# Side-chain substitutions in an antibody Fv against proteasome assembly chaperone 3

The starting design is an antibody Fv modelled on a surface of proteasome assembly chaperone 3 formed by N-terminal strands and the C-terminal helix. Nothing here was made or assayed: all structures and binding effects are computed.

Target sequence: MMEVQSTYPITKKGAVLLDGKHVDVALTTFEDRFLLVITQYQKFGTLVHVTRDNLPLDKREEIYSTRVLLGNDEPVTHVFARNIAKHVLKTHSKPLLLSIALEDYTPQVMKGIEKVIQDYLI

Starting design: VH: QVQLVQSGSEVKKPGASVKVSCKASGYSFTQYLISWVRQAPGQGLEWMGWINPNNGNTKYGNNLQGRVTVTTDTSTATAYMEVRSLTSDDTAVYYCARFLGPLIFNEDDVWGQGTLVTVSS VL: DVVMTQSPLSLPVTLGQPASISCRSSQSLSYSGVGSFLNWFQQRPGQSPRRLIYKESERDSGVPDRFSGSGSGTTFTLKISRVEAEDVGIYYCMQSVQEPLTFGQGTKVEIK

The two are predicted to dock like this:
Amino acid sequence: MMEVQSTYPITKKGAVLLDGKHVDVALTTFEDRFLLVITQYQKFGTLVHVTRDNLPLDKREEIYSTRVLLGNDEPVTHVFARNIAKHVLKTHSKPLLLSIALEDYTPQVMKGIEKVIQDYLI
Amino acid sequence: QVQLVQSGSEVKKPGASVKVSCKASGYSFTQYLISWVRQAPGQGLEWMGWINPNNGNTKYGNNLQGRVTVTTDTSTATAYMEVRSLTSDDTAVYYCARFLGPLIFNEDDVWGQGTLVTVSS
Amino acid sequence: DVVMTQSPLSLPVTLGQPASISCRSSQSLSYSGVGSFLNWFQQRPGQSPRRLIYKESERDSGVPDRFSGSGSGTTFTLKISRVEAEDVGIYYCMQSVQEPLTFGQGTKVEIK
């Protein structure tokens, strides 16, 4: 009898109440990539492709390349995407497709979302 | 078949420690939290803590006063729960379970069969 | 900590009749009106607990549709539309909005 089961895709969902506003978070793990949706009001927003770059030099800091594929290309979007990637891509080199629909990118909102991802979704 | 299989019952003296194992099979072990829940004889359920096997993060309940440590061995897909400085109040059935984390909802829960720990002099 | 209070603690029921169990939380379990982090568990005699309801009203896989959950804010209800013999056991509500996760005291359902 086969005891090994397919593990992909795997979807984990959560929610955060931040400053009285509901933010939904969903992480789908595929064999070859992650899809992470972070949304207020059940909308897709800015779509960002994130990859981890491994430098061959004696730098131990990992670098994350971010590209906005759709939506507004704002500096804060890239900062948030890199912060998320530090948690999601820490143990994996798969690309991350990130959909973000937030009203505000305050440090409190971003850190709250990162905590949910770090503790409960990855 | 998703399963959590726990180690057998134990009898301990006050002041000793107990370590219960919880072997997972049938799913990707690192993708889900493992929680520990206990139930004293004739009593309700008490959440003890969880561990995220992917990164080793943990949270613990307040009532155990730092006496509980949960760990995992990802190479064997096994979670462990240790209670130190046992007293008779720690006599209970100890369960491991997948999916008992805050703010998270998954499709199905899975529970181990339970491990009776008896603390008596 | 969030305190969960169930009533009744003992519920004798007649086969085929409806049954209702209440659970009250010491703080709101609602998350922006989308749903509540309130769960219901069944523990049959001699068995491990099994989740019946999550997110206040969503049935777990394989749970019969005679079980339903409802409520909002701090007040929640589990209903069994027609009680069957296999429904004997202890039912617990549990909040999953914050650590520590906390259960109600349990409601023992028995056939009278």
């Amino acid at each position: 009898m086969m005891e090994v089961q397919s593990t992909y895709p795997i979807t984990k969902k959560g929610a955060v109440l931040l400053d009285g506003k509901h933010v939904d978070v969903a992480l789908t793990t595929f064999e070859d990539r992650f899809l992470l949706v972070i949304t207020q009001y059940q909308k897709f927003g800015t779509l960002v492709h994130v990859t981890r770059d491994n430098l061959p030099l004696d730098k131990r800091e990992e670098i994350y390349s971010t590209r906005v594929l759709l939506g507004n290309d704002e500096p804060v979007t890239h900062v948030f995407a890199r912060n998320i990637a530090k948690h999601v891509l820490k143990t994996h080199s798969k690309p991350l497709l990130l959909s973000i629909a937030l009203e505000d990118y305050t440090p409190q909102v971003m850190k709250g979302i990162e905590k949910v991802i770090q503790d409960y979704l990855i | 078949q998703v399963q959590l299989v726990q180690s057998g019952s134990e009898v301990k003296k006050p002041g000793a420690s107990v370590k219960v194992s919880c072997k997972a099979s049938g799913y990707s072990f690192t993708q889900y939290l493992i929680s520990w829940v206990r139930q004293a004889p004739g009593q309700g359920l008490e959440w003890m803590g969880w561990i995220n096997p992917n990164n080793g993060n943990t949270k613990y309940g307040n009532n155990l006063q730092g006496r509980v440590t949960v760990t995992t061995d990802t190479s064997t897909a096994t979670a462990y729960m240790e209670v130190r400085s046992l007293t008779s109040d720690d006599t209970a059935v100890y369960y491991c379970a997948r999916f008992l984390g805050p703010l998270i909802f998954n499709e199905d829960d899975v529970w181990g069969q339970g491990t009776l720990v008896t603390v008596s002099s | 900590d969030v305190v969960m209070t169930q009533s009744p603690l003992s519920l004798p029921v007649t086969l085929g009749q409806p049954a209702s169990i209440s659970c009250r939380s010491s703080q709101s379990l609602s998350y922006s009106g989308v749903g509540s982090f309130l769960n219901w568990f069944q523990q049959r005699p001699g068995q491990s607990p099994r989740r019946l309801i999550y997110k206040e009203s969503e049935r777990d896989s394989g749970v019969p549709d005679r079980f339903s959950g409802s409520g909002s804010g701090t007040t929640f209800t589990l209903k069994i539309s027609r009680v069957e013999a296999e429904d004997v056991g202890i039912y617990y509500c549990m909040q999953s909005v914050q650590e520590p996760l906390t259960f109600g005291q349990g409601t023992k359902v028995e056939i009278k």

Heavy- and light-chain residues carry the prefixes H: and L:, while target residues have none. Numbering is sequential within each chain.

CDR-H2 meets the target's C-terminal end, where H:Trp50 lies against Asp119 and Tyr120. CDR-H3 forms backbone hydrogen bonds with Lys13 and Ala15, CDR-H1 rests on Thr7 and Ile10, and CDR-L1 covers Ala15 to Leu17 and His22. Each mutant is compared with the parent sequence, the best design up to that point.

## 1. H:Ile104, H:Phe105 and L:Ser32

Valine in place of H:Ile104, methionine in place of H:Phe105 and histidine in place of L:Ser32 are together predicted to impair binding severely. In the parent, H:Ile104 contacts Tyr120, H:Phe105 pairs its backbone with Lys13, and L:Ser32 grazes Leu17, Gly20 and His22. The mutant yields no reliable complex, so the cause cannot be traced.

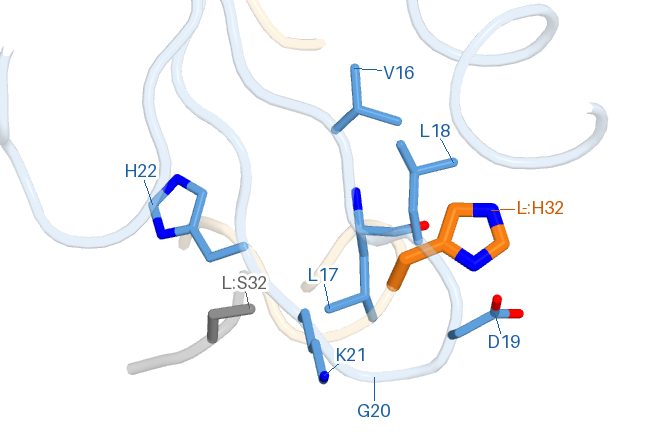
Histidine replacing L:Ser32, overlaid on the parent's pose near Leu17, Gly20 and His22, with the old side chain gray, the new one orange and target residues blue. Only one of the repeated predictions is pictured each time, with dashes for its possible hydrogen bonds; the text goes by what most predictions agree on, which may be fewer bonds.

## 2. H:Ser28, L:Tyr31 and L:Val97

Threonine in place of H:Ser28, glutamate in place of L:Tyr31 and leucine in place of L:Val97 are predicted to improve binding. The tyrosine lay along Ala15 to Leu17, hydrogen-bonding to the Leu17 backbone. In a shifted pose, the glutamate instead contacts Lys21 and His22 and hydrogen-bonds to Tyr41 and the His22 backbone. L:Leu97 reaches Leu17, whereas the shorter valine had no stable partner. H:Thr28 gives up the serine's contact with Thr7.

Elsewhere, H:Leu103 gains Ala15, L:Phe37 gains Val16 and H:Tyr32 leaves Ile10. All three substitutions enter the parent sequence.

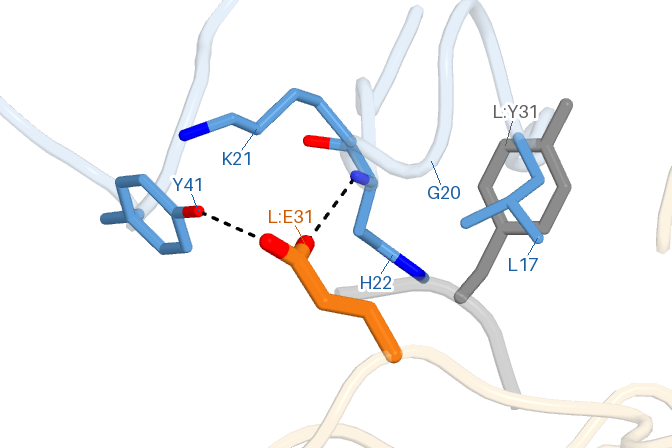
Glutamate replacing L:Tyr31 near Lys21, His22 and Tyr41, with the old binder overlaid on the new pose.

## 3. L:Glu31

Restoring tyrosine in place of L:Glu31 is predicted to impair binding. The ring contacts Leu17 and His22 but lacks the glutamate's hydrogen bonds and its contact with Lys21. H:Leu33 and H:Leu103 also lose Tyr120, and the latter loses Val116. This reversion isolates the glutamate's contribution and suggests that a carboxylate suits this polar, lysine-bearing site.

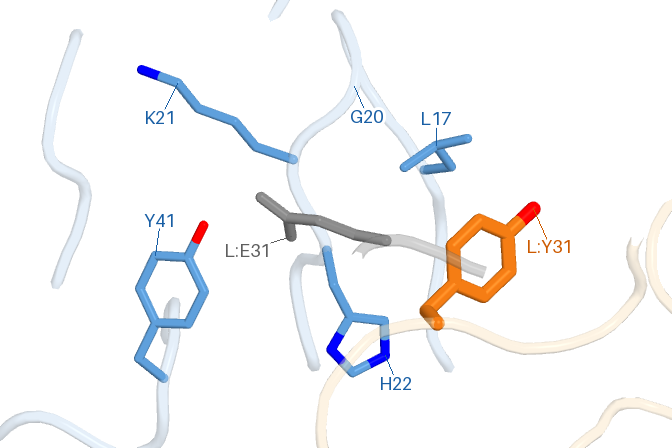
Tyrosine replacing L:Glu31 near Leu17, Lys21, His22 and Tyr41.

## 4. H:Phe105

With arginine in place of H:Phe105, binding is predicted to be greatly impaired. The phenylalanine rests against Lys12 in the current parent, while the mutant cannot be placed with confidence. Loss of the aromatic ring and a new positive charge near Lys12 and Lys13 are both plausible causes.

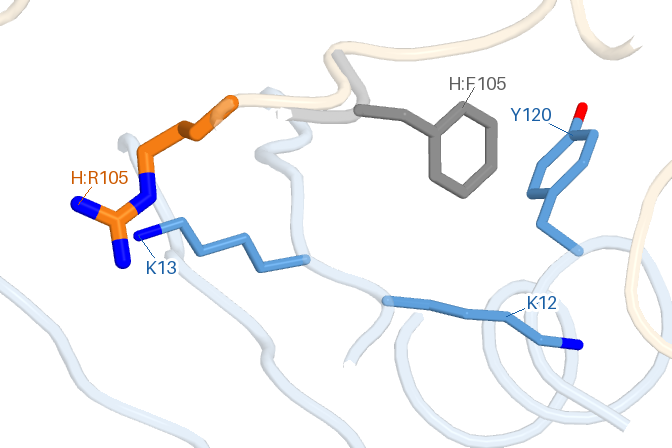
Arginine replacing H:Phe105, overlaid on the parent's pose near Lys12, Lys13 and Tyr120.

## 5. H:Tyr32

Arginine in place of H:Tyr32 is predicted to leave binding essentially unchanged. The tyrosine lies against Lys12, and the arginine brings a like charge close to that residue. The contacts do not explain this tolerance, though flexible side chains may limit repulsion. The parent keeps tyrosine.

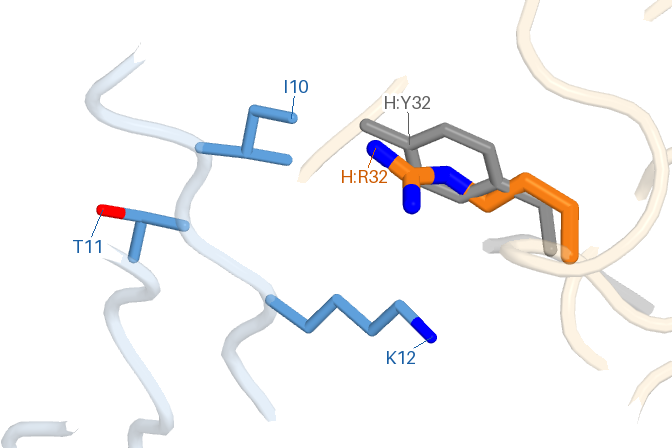
Arginine replacing H:Tyr32 near Ile10, Thr11 and Lys12.

## 6. H:Gln31

Little change in binding is predicted for aspartate in place of H:Gln31. Both residues hydrogen-bond to Lys12 through their backbone, an interaction that needs no particular side chain. The added negative charge forms no salt bridge and is not carried forward.

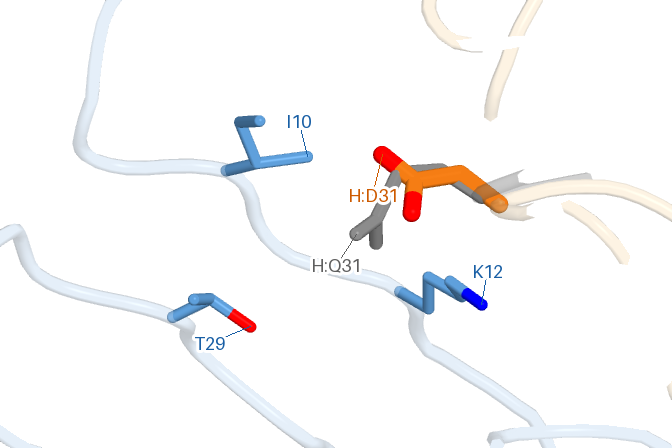
Aspartate replacing H:Gln31 near Ile10 and Lys12.

## 7. H:Gln31, H:Leu103 and L:Val34

A mutant with isoleucine in place of H:Gln31, isoleucine in place of H:Leu103 and threonine in place of L:Val34 is predicted to improve binding. H:Ile31 keeps the backbone bond and adds nonpolar contact with Ile10 and Lys12. H:Ile103 retains only Tyr120 from a leucine footprint that also included Gly14, Ala15, Val116 and Leu121. L:Thr34 contacts His22 as valine did, and H:Asn106 leaves Lys13.

The new packing at H:Ile31 may outweigh these losses, but no substitution is isolated. This mutant becomes the parent sequence.

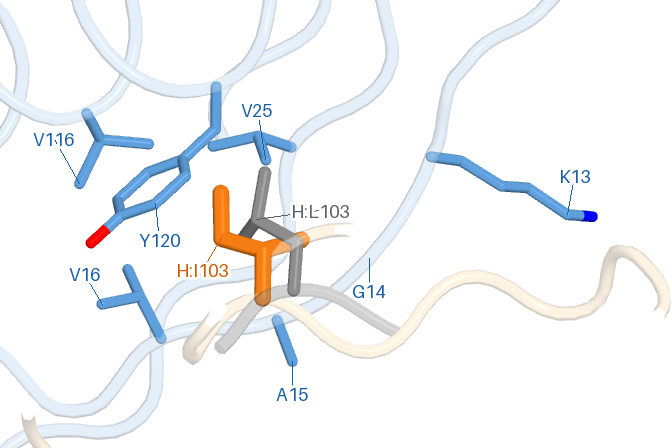
Isoleucine replacing H:Leu103 near Ala15, Val16, Val25, Val116 and Tyr120.

## 8. H:Ile31, H:Tyr32 and L:Glu31

Tyrosine in place of H:Ile31, glutamate in place of H:Tyr32 and threonine in place of L:Glu31 are predicted to impair binding markedly. H:Tyr31 keeps Ile10 and the backbone bond but no longer lies against Lys12, which H:Glu32 only brushes despite its opposite charge. L:Thr31 hydrogen-bonds to His22 without reaching Lys21, and L:Thr34 loses His22. Reduced contact with both lysines may underlie the decline.

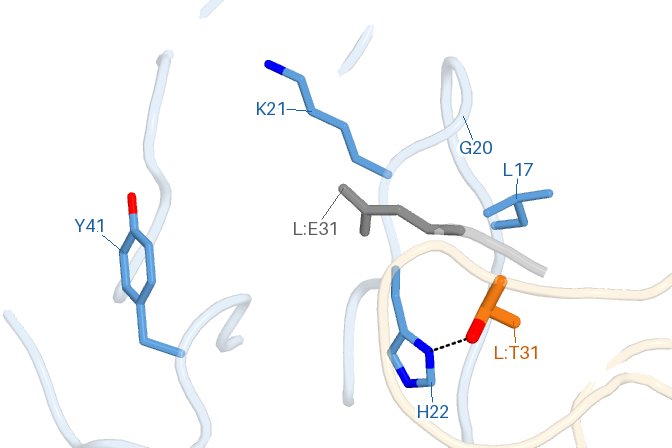
Threonine replacing L:Glu31 near Lys21, His22 and Tyr41.

## 9. L:Ser96

Threonine in place of L:Ser96 is predicted to improve binding. Neither residue makes lasting contact with the target, so the benefit is probably indirect, perhaps because the branched side chain steadies CDR-L3. The substitution joins the parent sequence.

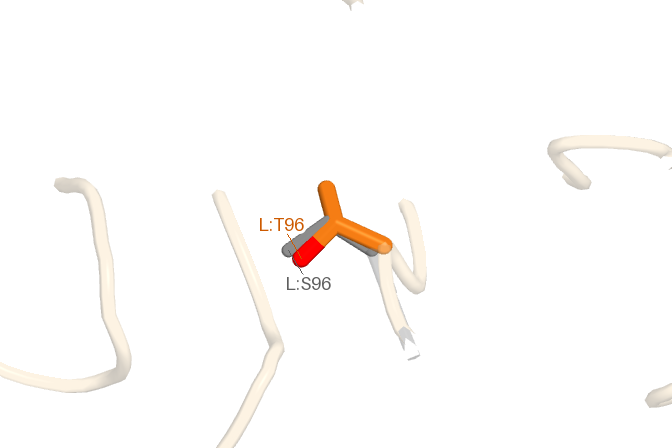
Threonine replacing L:Ser96, with no target residue near enough to be drawn.

## 10. H:Ile31, H:Ile103 and L:Glu31

Combining glutamate in place of H:Ile31, asparagine in place of H:Ile103 and tyrosine in place of L:Glu31 is predicted to impair binding sharply. H:Glu31 retains only the backbone bond to Lys12. In the current parent, H:Ile103 contacts Ala15, Val16, Val25 and Tyr120; asparagine keeps just Ala15, adding a backbone hydrogen bond. L:Tyr31 trades the parent's Lys21 salt bridge and His22 contacts for contact with Ala15 and a hydrogen bond to Asp24.

The pose shifts, and H:Ile104 gains Tyr120, but H:Thr28 loses Ser6, L:Thr34 loses His22 and L:Phe37 loses Val16. The new polar bonds apparently cannot offset the losses.

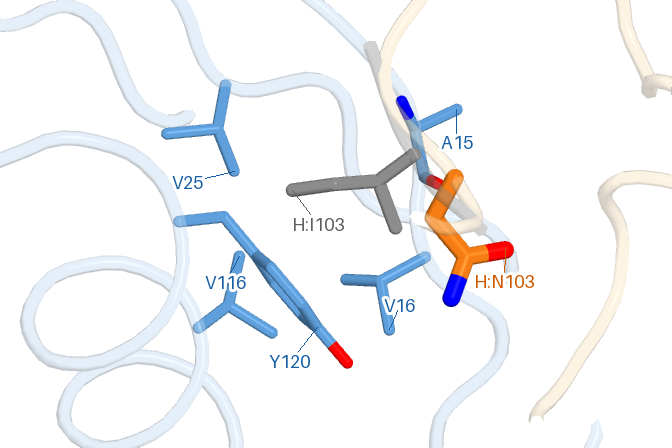
Asparagine replacing H:Ile103 near Ala15, Val16, Val25 and Tyr120.

## 11. H:Phe105

Binding is predicted to be impaired by methionine in place of H:Phe105. The phenylalanine now only skims Lys13 and Gly14, whereas methionine lies against Lys12, so the contacts do not account for the decline. Since arginine also fares worse here, the ring may help shape CDR-H3.

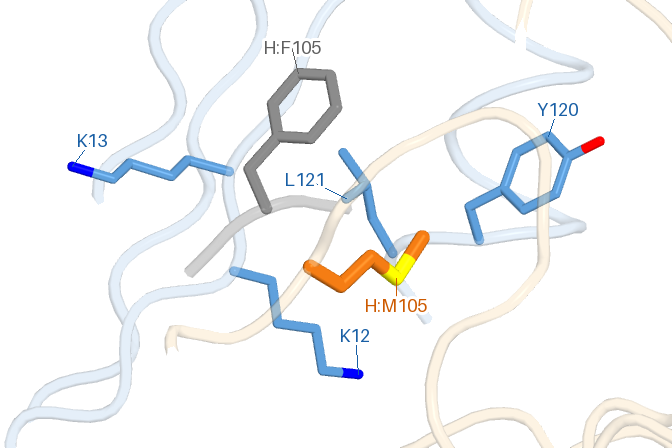
Methionine replacing H:Phe105 near Lys12 and Lys13, with the old binder overlaid on the new pose.

## 12. H:Ile31, H:Pro102 and L:Thr34

Tryptophan in place of H:Ile31, tryptophan in place of H:Pro102 and serine in place of L:Thr34 are predicted to impair binding severely. The original residues contact Ile10 and Lys12, Tyr120, and His22, respectively, and no dependable pose emerges for the mutant. The bulky indoles may crowd the interface, and removing proline may loosen CDR-H3.

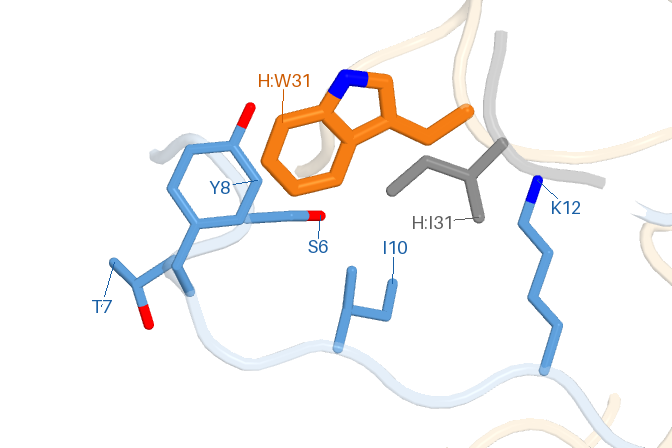
Tryptophan replacing H:Ile31 near Thr7, Ile10 and Lys12.

## 13. L:Glu31, L:Phe37 and L:Glu99

For lysine in place of L:Glu31, aspartate in place of L:Phe37 and tyrosine in place of L:Glu99, binding is predicted to be heavily impaired. The mutant's placement is uncertain, so only the parent offers clues. Lysine reverses the charge facing Lys21, aspartate puts a charge where a ring covered Ala15 to Leu17 and His22, and tyrosine removes the carboxylate bonded to Tyr120. Any of these could contribute.

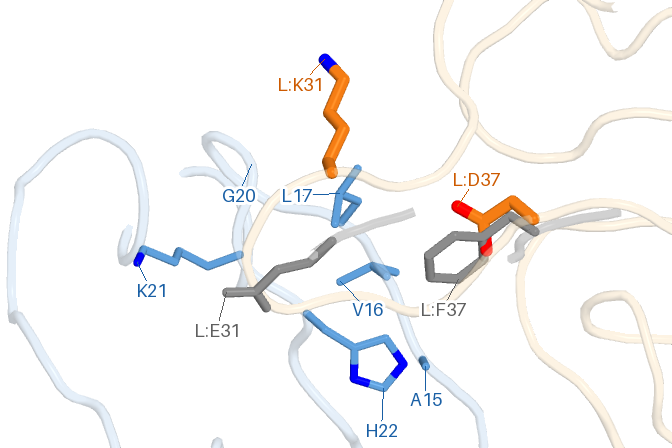
Lysine replacing L:Glu31 and aspartate replacing L:Phe37, overlaid on the parent's pose near Ala15 to Leu17, Lys21 and His22.

## 14. H:Ile103

Serine in place of H:Ile103 is predicted to impair binding greatly. Isoleucine spans Ala15, Val16, Val25 and Tyr120, whereas serine makes only glancing contact with Lys13 to Ala15. The pose moves, separating H:Tyr32 from Lys12 and breaking the hydrogen bond between L:Lys55 and His22. This single substitution points to a hydrophobic anchor, consistent with the asparagine mutant.

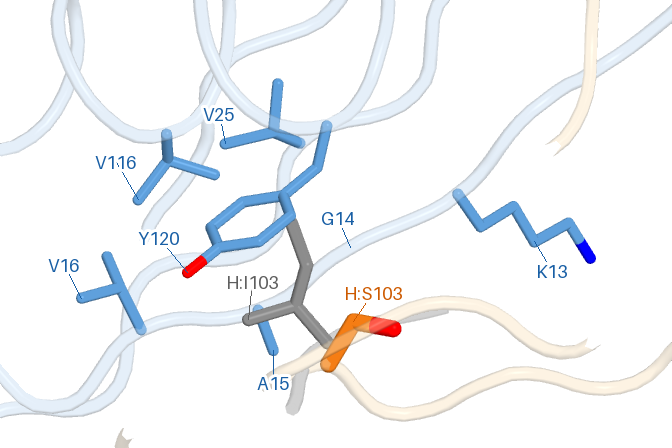
Serine replacing H:Ile103 near Ala15, Val16, Val25 and Tyr120.

## 15. H:Tyr27, H:Thr28 and H:Asn57

Phenylalanine in place of H:Tyr27, alanine in place of H:Thr28 and tyrosine in place of H:Asn57 are predicted to impair binding substantially. Both aromatic residues at H:27 merely graze the N-terminal loop. Alanine loses the threonine's hydrogen bonds to Ser6, and H:Tyr57 lies against Asp119 without the asparagine's hydrogen bond. H:Tyr32 also leaves Lys12, H:Trp50 leaves Asp119 and H:Ile103 leaves Val16. The lost polar bonds may help hold the wider interface in register.

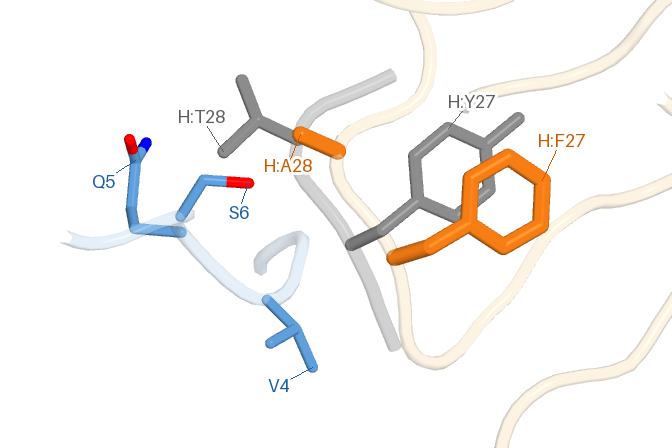
Alanine replacing H:Thr28 and phenylalanine replacing H:Tyr27 near Val4, Gln5 and Ser6.

## The final design and the target's preferences

Mutant 9 is the best design overall, with a confidently modelled interface and much better predicted binding than the start. It carries H:Thr28, H:Ile31, H:Ile103, L:Glu31, L:Thr34, L:Thr96 and L:Leu97.

Final design: VH: QVQLVQSGSEVKKPGASVKVSCKASGYTFTIYLISWVRQAPGQGLEWMGWINPNNGNTKYGNNLQGRVTVTTDTSTATAYMEVRSLTSDDTAVYYCARFLGPIIFNEDDVWGQGTLVTVSS VL: DVVMTQSPLSLPVTLGQPASISCRSSQSLSESGTGSFLNWFQQRPGQSPRRLIYKESERDSGVPDRFSGSGSGTTFTLKISRVEAEDVGIYYCMQTLQEPLTFGQGTKVEIK

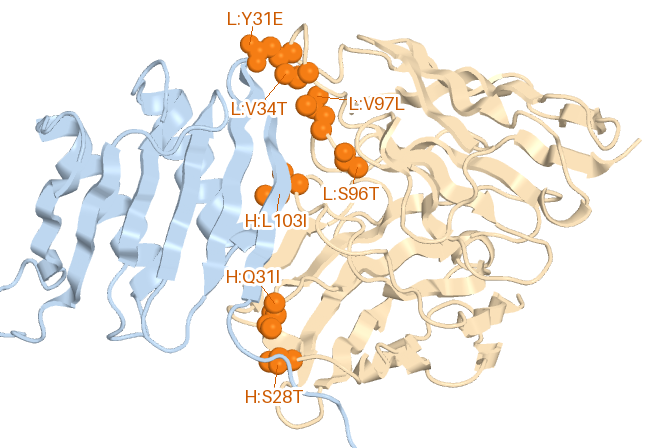
The final complex, with the target pale blue, the binder pale orange and side chains that differ from the start as orange spheres.

The predictions favor a sizeable aliphatic residue at H:103, between the target's strands and Tyr120, and glutamate at L:31, facing Lys21 and His22. They also favor phenylalanine at H:105 and threonine at L:96, although direct contacts explain neither preference.

Other positions have less direct support. Nonpolar side chains at H:31, L:37 and L:97 cover the strand surface from Ile10 to Leu17, while H:Leu33, H:Trp50 and H:Pro102 surround Tyr120. H:Thr28, the CDR-H2 asparagines and L:Glu99 supply hydrogen bonds to Ser6 and the C-terminal region.

The predictions argue against small polar residues at H:103, tyrosine at L:31, and arginine or methionine at H:105. Charge complementarity alone appears insufficient: the glutamate at Lys21 helps, but an acidic residue near Lys12 brings no predicted gain.